# Fitting an antibody to an acidic, partly hydrophobic surface

A surface that mixes charged and hydrophobic side chains poses a chemical problem: covering the hydrophobic parts is usually favorable, but it can also strip water from the charges beside them. The target here, the B5 domain of the phenylalanine--tRNA ligase beta subunit from Neisseria meningitidis serogroup A / serotype 4A, presented such a site, largely helical and rich in carboxylates.

Target sequence: PEVKQVGLRLGRLKTVLGVDIPSEQVETILQHLGLQPEKTAEGFRVTAPSFRFDIEIEADLIEEIGRVYGYENIPD

Starting antibody Fv: VH: QVQLVQSGAEVKKPGASVKVSCKAFGYTFTNYVIHWVRQAPGQGLEWVGWINPNSGNTNYAQKFQGRVTMTRDTSISTAYMELSRLRSDDTAVYYCARDARRGVPFGRFAYWGQGTMVTVSS VL: DIQMTQSPSSVSASVGDRVTIACRASQSEINLVNWYQQRPGKAPQLLIYANDFLQSGVPSRFSGSGSGTDFTLTINSLQPEDFATYYCQQQSREPPTFGGGTKLEIK

Here is the predicted structure of the unmutated complex.
């Protein structure tokens, strides 16, 4: 099946989530989600495996990153 | 196009049960979670729970644990919500809403049924 | 649970006005907020998701902003069809929770 590539702009990520997540941490989060990030000038080009039908647009990536980052930063 | 069509209005006495249906059209029913949200007259929106039609797994708001059961029939693309031991403060419009993202409950409600009024009175 | 506090509870405005509706989440950090419009007797309709993404088919006069705990829906140049009740809703943690609503009325 055809794989889906979705662009992620680090500037948009920062604007939407309101936090400045280092690019290496973003890359790690994407890899932990089973995605394949490739660096670009503006952020990443992210390849989603065929079973991640829910990943279609940049907003989907930002939502996933926010959920993972938020869990890591939940107080006690 | 995506459409959710709900069963008609119900009038019930306290202590009874009600079962509301939500029939899905225009998409693969088993690919998206169905949420139930209610709205008492003149009030805001309150989440009741969700069902994953593929697995049959459910999750209910704590307020409704023990009184709500969500089921589905995949052969007719229909989700159900049954609420038991009704009381007057269960009077509300009950909506089904499809999750916007495939496969998991993300809590983004892009498509809604028309609502089912359930009135609980003596 | 994350409580969503919405203000004001009602707004009176004229066609052509700019209106701002606020929503505050009870817990900080990363919140993802959706906005819905509900016309009388109708189901809610999604306007904005993930803080500032515009849902397909929604006019560009609607915009969302905010992050952390404070979120805003802005309607530029109100139209007659915009008089409705607006709800914010967080999708960050279960259970999803809604603000109390803001009723937008014709002045």
């Amino acid at each position: 099946p055809e794989v889906k590539q979705v662009g992620l702009r680090l500037g948009r990520l920062k604007t939407v989530l309101g936090v400045d997540i280092p690019s290496e941490q973003v890359e790690t989060i994407l890899q932990h989600l089973g995605l394949q990030p490739e660096k670009t000038a503006e952020g990443f080009r992210v390849t989603a495996p065929s079973f991640r039908f829910d990943i279609e647009i940049e907003a989907d990536l930002i939502e996933e990153i926010g959920r993972v980052y938020g869990y890591e930063n939940i107080p006690d | 196009q995506v459409q959710l069509v709900q069963s008609g209005a119900e009038v019930k006495k306290p202590g009874a049960s009600v079962k509301v249906s939500c029939k899905a059209f225009g998409y693969t029913f088993t690919n998206y979670v169905i949420h139930w949200v209610r709205q008492a007259p003149g009030q805001g929106l309150e989440w009741v729970g969700w069902i994953n039609p593929n697995s049959g797994n459910t999750n209910y708001a704590q307020k409704f644990q023990g009184r709500v059961t969500m089921t589905r029939d995949t052969s007719i693309s229909t989700a159900y919500m049954e609420l038991s031991r009704l009381r007057s403060d269960d009077t509300a419009v009950y909506y089904c809403a499809r999750d916007a993202r495939r496969g998991v409950p993300f809590g983004r409600f892009a498509y809604w049924g028309q609502g089912t009024m359930v009135t609980v009175s003596s | 649970d994350i409580q969503m506090t919405q203000s004001p509870s009602s707004v009176s405005a004229s066609v052509g006005d700019r209106v701002t509706i606020a929503c505050r989440a009870s817990q900080s950090e990363i919140n993802l907020v959706n906005w819905y419009q509900q016309r009388p007797g109708k189901a809610p309709q999604l306007l904005i998701y993930a803080n500032d993404f515009l849902q397909s088919g929604v006019p560009s006069r609607f915009s969302g902003s905010g992050s952390g705990t404070d979120f805003t829906l802005t309607i530029n140049s109100l139209q007659p069809e915009d008089f409705a009740t607006y709800y914010c809703q967080q999708q960050s943690r279960e259970p999803p929770t809604f603000g109390g609503g803001t009723k937008l009325e014709i002045k």

Residues are numbered sequentially along each chain, not by an antibody convention. Each round made one mutation in the running best and compared the variant with it. All structures and outcomes came from a structure prediction model, and binding was never measured.

## Heavy CDR3 and the acidic helix

In round 1, heavy Arg108Tyr weakened predicted binding. The arginine had formed salt bridges with target Asp60 and Glu63, whereas the tyrosine variant could not be placed reliably. Losing a positive charge beside these carboxylates was the likely cause. The starting design remained the running best.

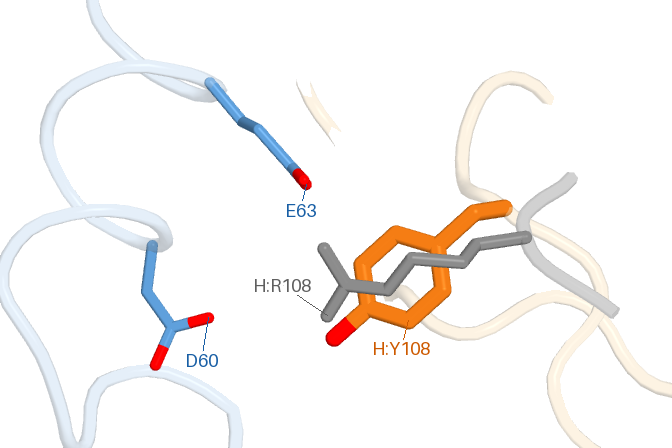
Heavy Arg108Tyr, with the old side chain in gray, the new one in orange, and target Asp60 and Glu63 in blue. The close-ups each come from a single predicted structure, whose polar contacts are dashed; the discussion ignores those that don't recur across predictions.

## The light-chain loops against the helices

Round 2 introduced light Leu32Phe, and predicted affinity was higher. In CDR1, the leucine had rested against target Glu63; the phenylalanine kept that contact and also reached target Val16, Leu17 and Ile62. The larger ring probably filled a hydrophobic space that leucine had left open. This mutation was carried forward.

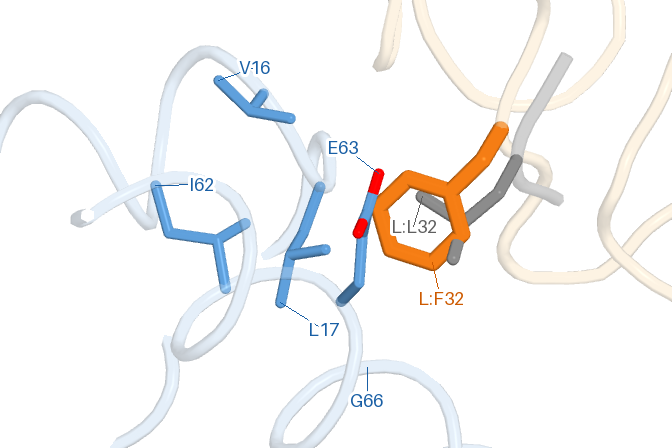
Light Leu32Phe among target Val16, Leu17, Ile62, Glu63 and Gly66.

Light Phe53Tyr, in round 3, left predicted binding about the same. Either ring at this CDR2 position lay against target Arg12, Ala59 and Ile62. Tyrosine added a hydrogen bond to target Glu58 but lost contact with target Val16. A new hydrogen bond often gains little, because both partners give up bonds to water. Phenylalanine stayed.

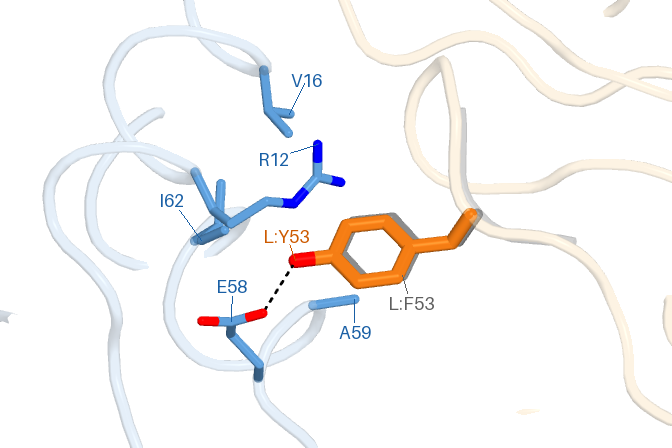
Light Phe53Tyr with target Arg12, Val16, Glu58, Ala59 and Ile62.

In round 4, light Ile30Trp was strongly disfavored by the calculation. The CDR1 isoleucine had sat against target Gly66 and Tyr69, while tryptophan met target Val19, Tyr69 and Gly70. The contacts alone did not explain so large a penalty, though the bulky indole may have fitted poorly where a compact side chain could approach the helix closely. The mutation was dropped.

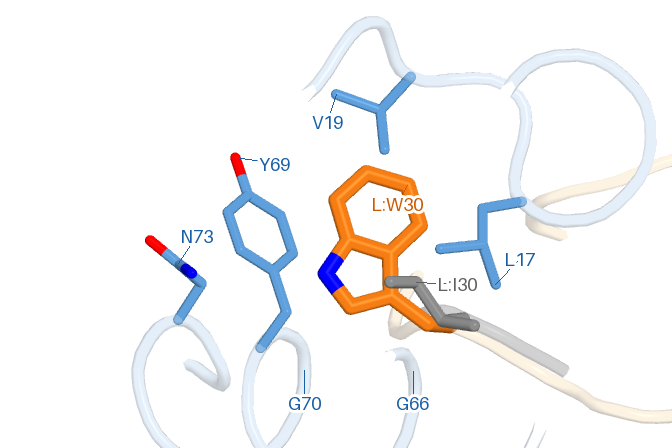
Light Ile30Trp beside target Leu17, Val19, Gly66, Tyr69 and Gly70.

Round 5 tested light Gln91Tyr, which made the antibody more likely to bind, by the model. The CDR3 glutamine had hydrogen-bonded to target Glu63. Tyrosine did so too, while also lying against that glutamate and forming a hydrogen bond from its own backbone to target Arg67. It plausibly helped by adding contact surface without sacrificing the polar interaction, and it joined light Phe32 in the running best.

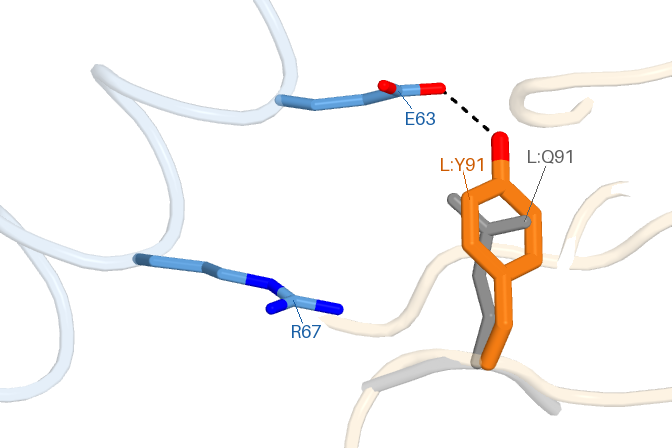
Light Gln91Tyr with target Glu63 and Arg67.

With light Ile30Ser in round 6, predicted affinity was far lower. In the running best, the isoleucine now touched target Leu17 as well as Gly66 and Tyr69. The serine variant gave no dependable binding arrangement, so its contacts could not be read. A small polar side chain presumably could not cover this hydrophobic patch, and isoleucine was retained.

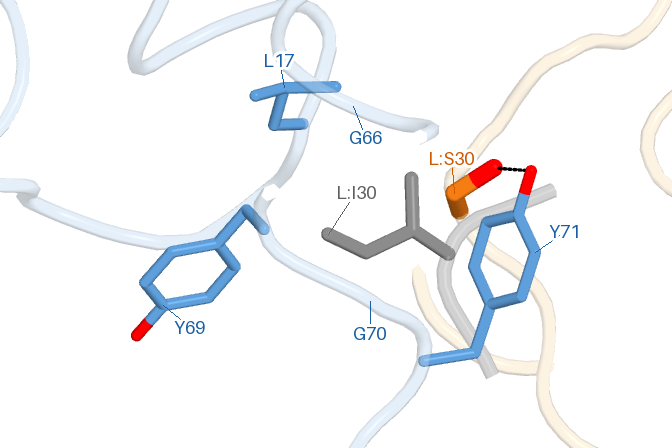
Light Ile30Ser near target Leu17, Gly66, Tyr69, Gly70 and Tyr71.

Light Asn51Asp, in round 7, was computed to be highly unfavorable. The CDR2 asparagine had leaned on target Val16 and hydrogen-bonded to its backbone. Aspartate only grazed that valine, and light Ile30 also lost contact with target Gly66. Although the two side chains are nearly the same shape, an amide can donate a hydrogen bond to a backbone carbonyl and a carboxylate cannot, which may explain the loss. Asparagine stayed.

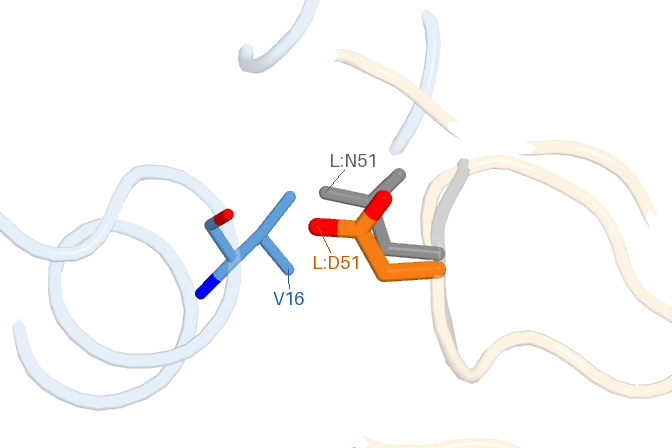
Light Asn51Asp next to target Val16.

In round 8, light Ile30Asn made predicted binding much weaker and was set aside. Isoleucine had covered target Leu17, Gly66 and Tyr69, but with asparagine the model could not settle on a complex. Asparagine is closer to isoleucine in size than serine is, yet still polar. Together with the tryptophan result, this suggested a need for both hydrophobicity and moderate size.

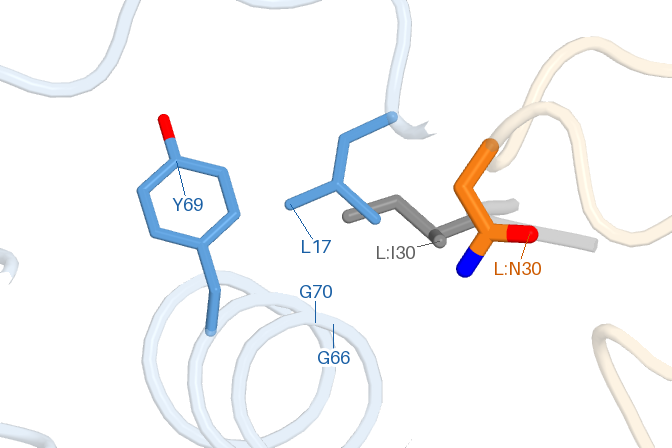
Light Ile30Asn with target Leu17, Gly66, Tyr69 and Gly70.

## Heavy CDR3 along the carboxylate cluster

Round 9 brought heavy Phe106Ser, which the calculation favored. The phenylalanine had pressed against target Glu63 and Arg67, whereas serine hardly reached either. Reduced contact did not itself explain the gain. One possibility was that the ring had crowded these charged residues or shielded them from water without offering a polar partner. Serine entered the running best.

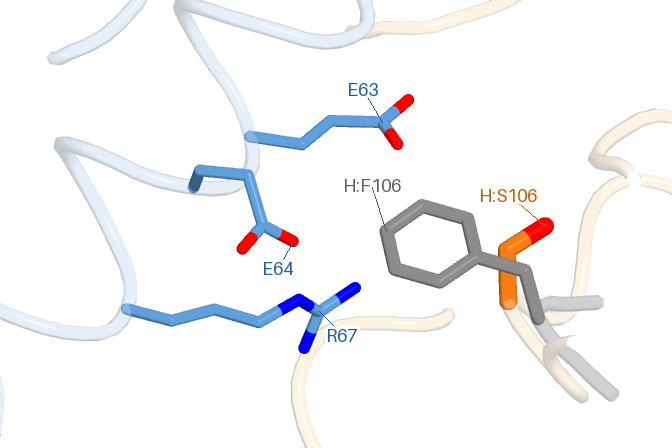
Heavy Phe106Ser beside target Glu63, Glu64 and Arg67.

Heavy Arg101Tyr, in round 10, left the antibody far less likely to bind, by the model. Despite lying near the like charge of target Arg52, the arginine had made salt bridges with target Asp54, Asp60, Glu63 and Glu64, plus a hydrogen bond to the Asp54 backbone. The tyrosine variant had no trustworthy placement, probably because a neutral ring could not offset the clustered negative charge. Arginine was kept.

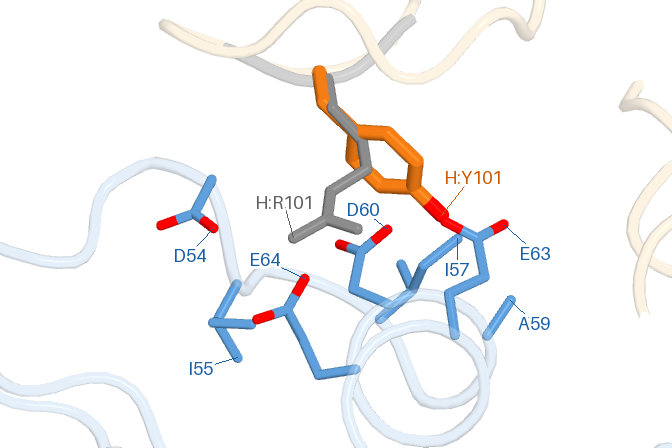
Heavy Arg101Tyr, with the variant laid onto the earlier design's pose, near target Asp54, Asp60, Glu63 and Glu64.

In round 11, heavy Ser106Glu sharply lowered predicted affinity. Serine had only brushed target Glu63 and Arg67, and glutamate found no consistent partner. The antibody shifted, separating light Phe32 from target Ile62 and costing light Asn51 its packing against target Val16. Repulsion from the acidic surface was a reasonable inference, since charge can act without direct contact. Serine remained.

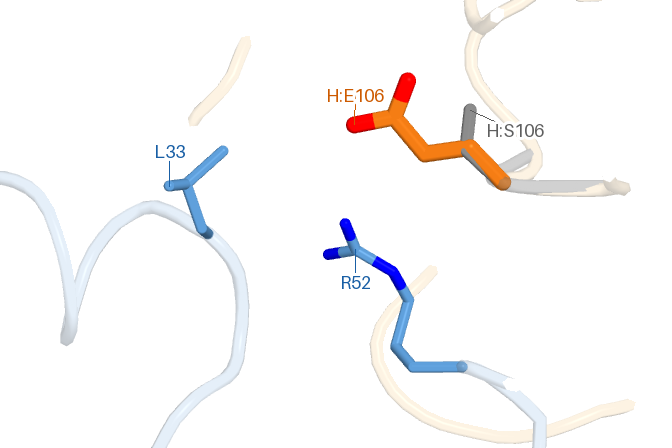
Heavy Ser106Glu, with the old binder laid onto the new pose, shown with target Leu33 and Arg52.

## Light CDR2 and CDR1 on the helical face

Round 12 tried light Asp52Glu, and predicted affinity was essentially unchanged. The longer CDR2 side chain preserved the salt bridge to target Arg12, lay against target Arg12 and Val16, and hydrogen-bonded to target Thr15. Light Phe53 also gained contact with target Glu58. The cost of ordering a more flexible side chain may have cancelled these additions, and aspartate stayed.

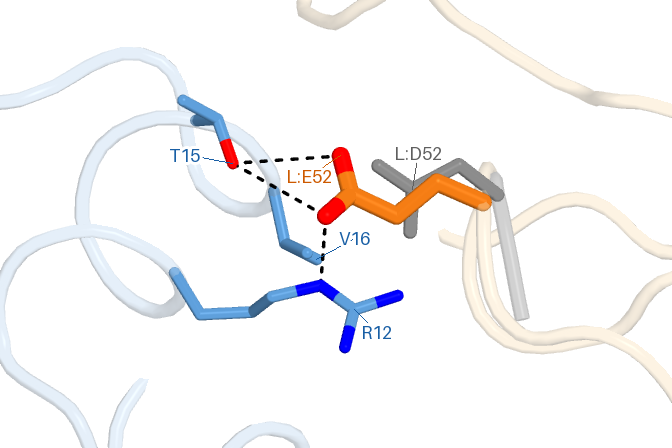
Light Asp52Glu with target Arg12, Thr15 and Val16.

The calculation strongly disfavored light Phe32Asn in round 13. The ring had been nestled among target Leu17, Ile62, Glu63 and Arg67, while the asparagine variant could not be positioned with any certainty. Phenylalanine had outranked leucine and now far outranked asparagine, consistent with a site that rewarded a large hydrophobic group. The running best was unchanged.

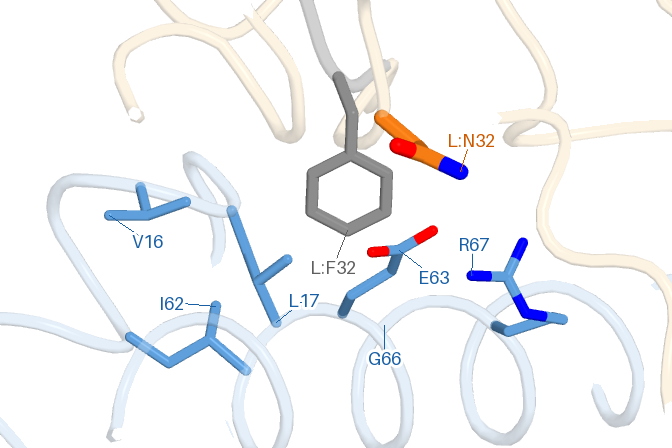
Light Phe32Asn among target Val16, Leu17, Ile62, Glu63, Gly66 and Arg67.

## Heavy CDR3 and the target loop around Asp54

In round 14, heavy Arg101Glu gave far weaker predicted binding and was discarded. Arginine had paired with target Asp54, Asp60, Glu63 and Glu64; with the charge reversed, no reliable complex emerged. Glutamate would be expected to repel that cluster, but neutral tyrosine had also fared badly, suggesting that the positive charge itself mattered.

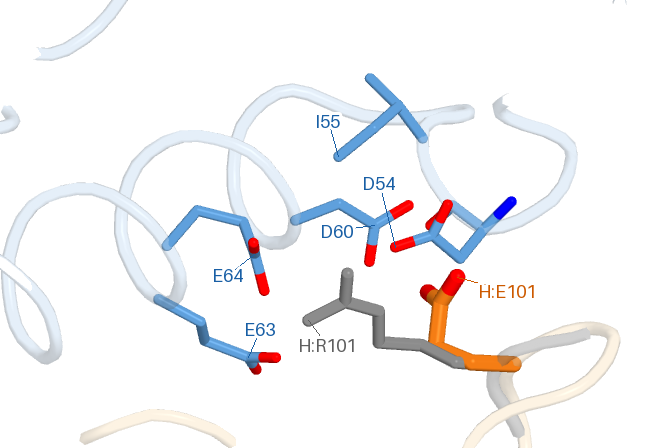
Heavy Arg101Glu, with the variant laid onto the earlier design's pose, beside target Asp54, Ile55, Asp60, Glu63 and Glu64.

Heavy Val104Thr, in round 15, was computed to be roughly neutral. Valine had rested against target Asp54, which the similarly shaped threonine scarcely met. Meanwhile, heavy Arg101 gained close contact with target Asp54 and Glu64, perhaps compensating. Valine was retained.

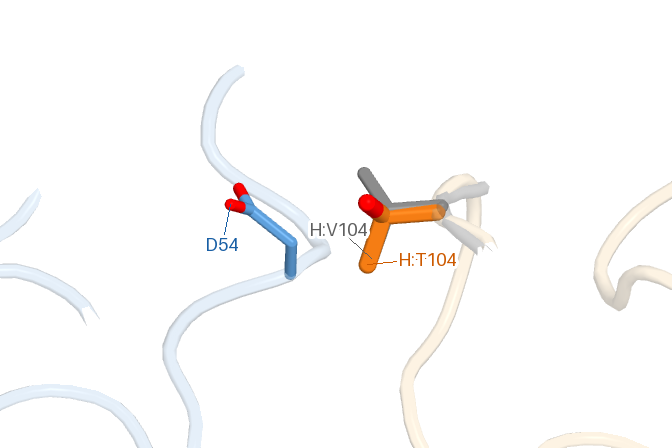
Heavy Val104Thr next to target Asp54.

## The whole interface

The overall best design carried light Leu32Phe + light Gln91Tyr + heavy Phe106Ser. Its predicted binding was far stronger than that of the start, and its interface was modelled with confidence.

Final antibody Fv: VH: QVQLVQSGAEVKKPGASVKVSCKAFGYTFTNYVIHWVRQAPGQGLEWVGWINPNSGNTNYAQKFQGRVTMTRDTSISTAYMELSRLRSDDTAVYYCARDARRGVPSGRFAYWGQGTMVTVSS VL: DIQMTQSPSSVSASVGDRVTIACRASQSEINFVNWYQQRPGKAPQLLIYANDFLQSGVPSRFSGSGSGTDFTLTINSLQPEDFATYYCQQYSREPPTFGGGTKLEIK

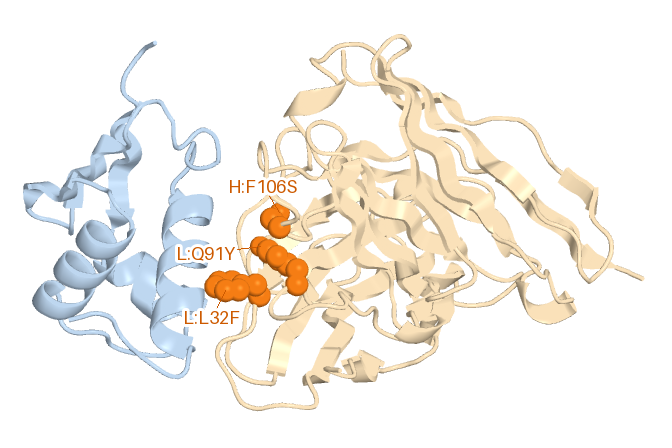
The whole final complex, with the target in pale blue, the binder in pale orange, and side chains that differ from the start as orange spheres.

The predictions favored a binder that met the acidic cluster with arginines at heavy 101 and 108. Against the neighboring hydrophobic surface, they favored an aromatic ring at light 32 and a compact hydrophobic side chain at light 30. Tyrosine suited light 91, where it combined packing with hydrogen bonding, and asparagine suited light 51, opposite the target backbone. Heavy 106 did best with small, neutral serine.

Conservative exchanges at light 52, light 53 and heavy 104 made little computed difference, even when they added contacts. The changes to avoid, by the model, were removing either arginine, putting small polar residues at light 30 or 32, enlarging light 30 to tryptophan, and introducing negative charge at heavy 101, heavy 106 or light 51.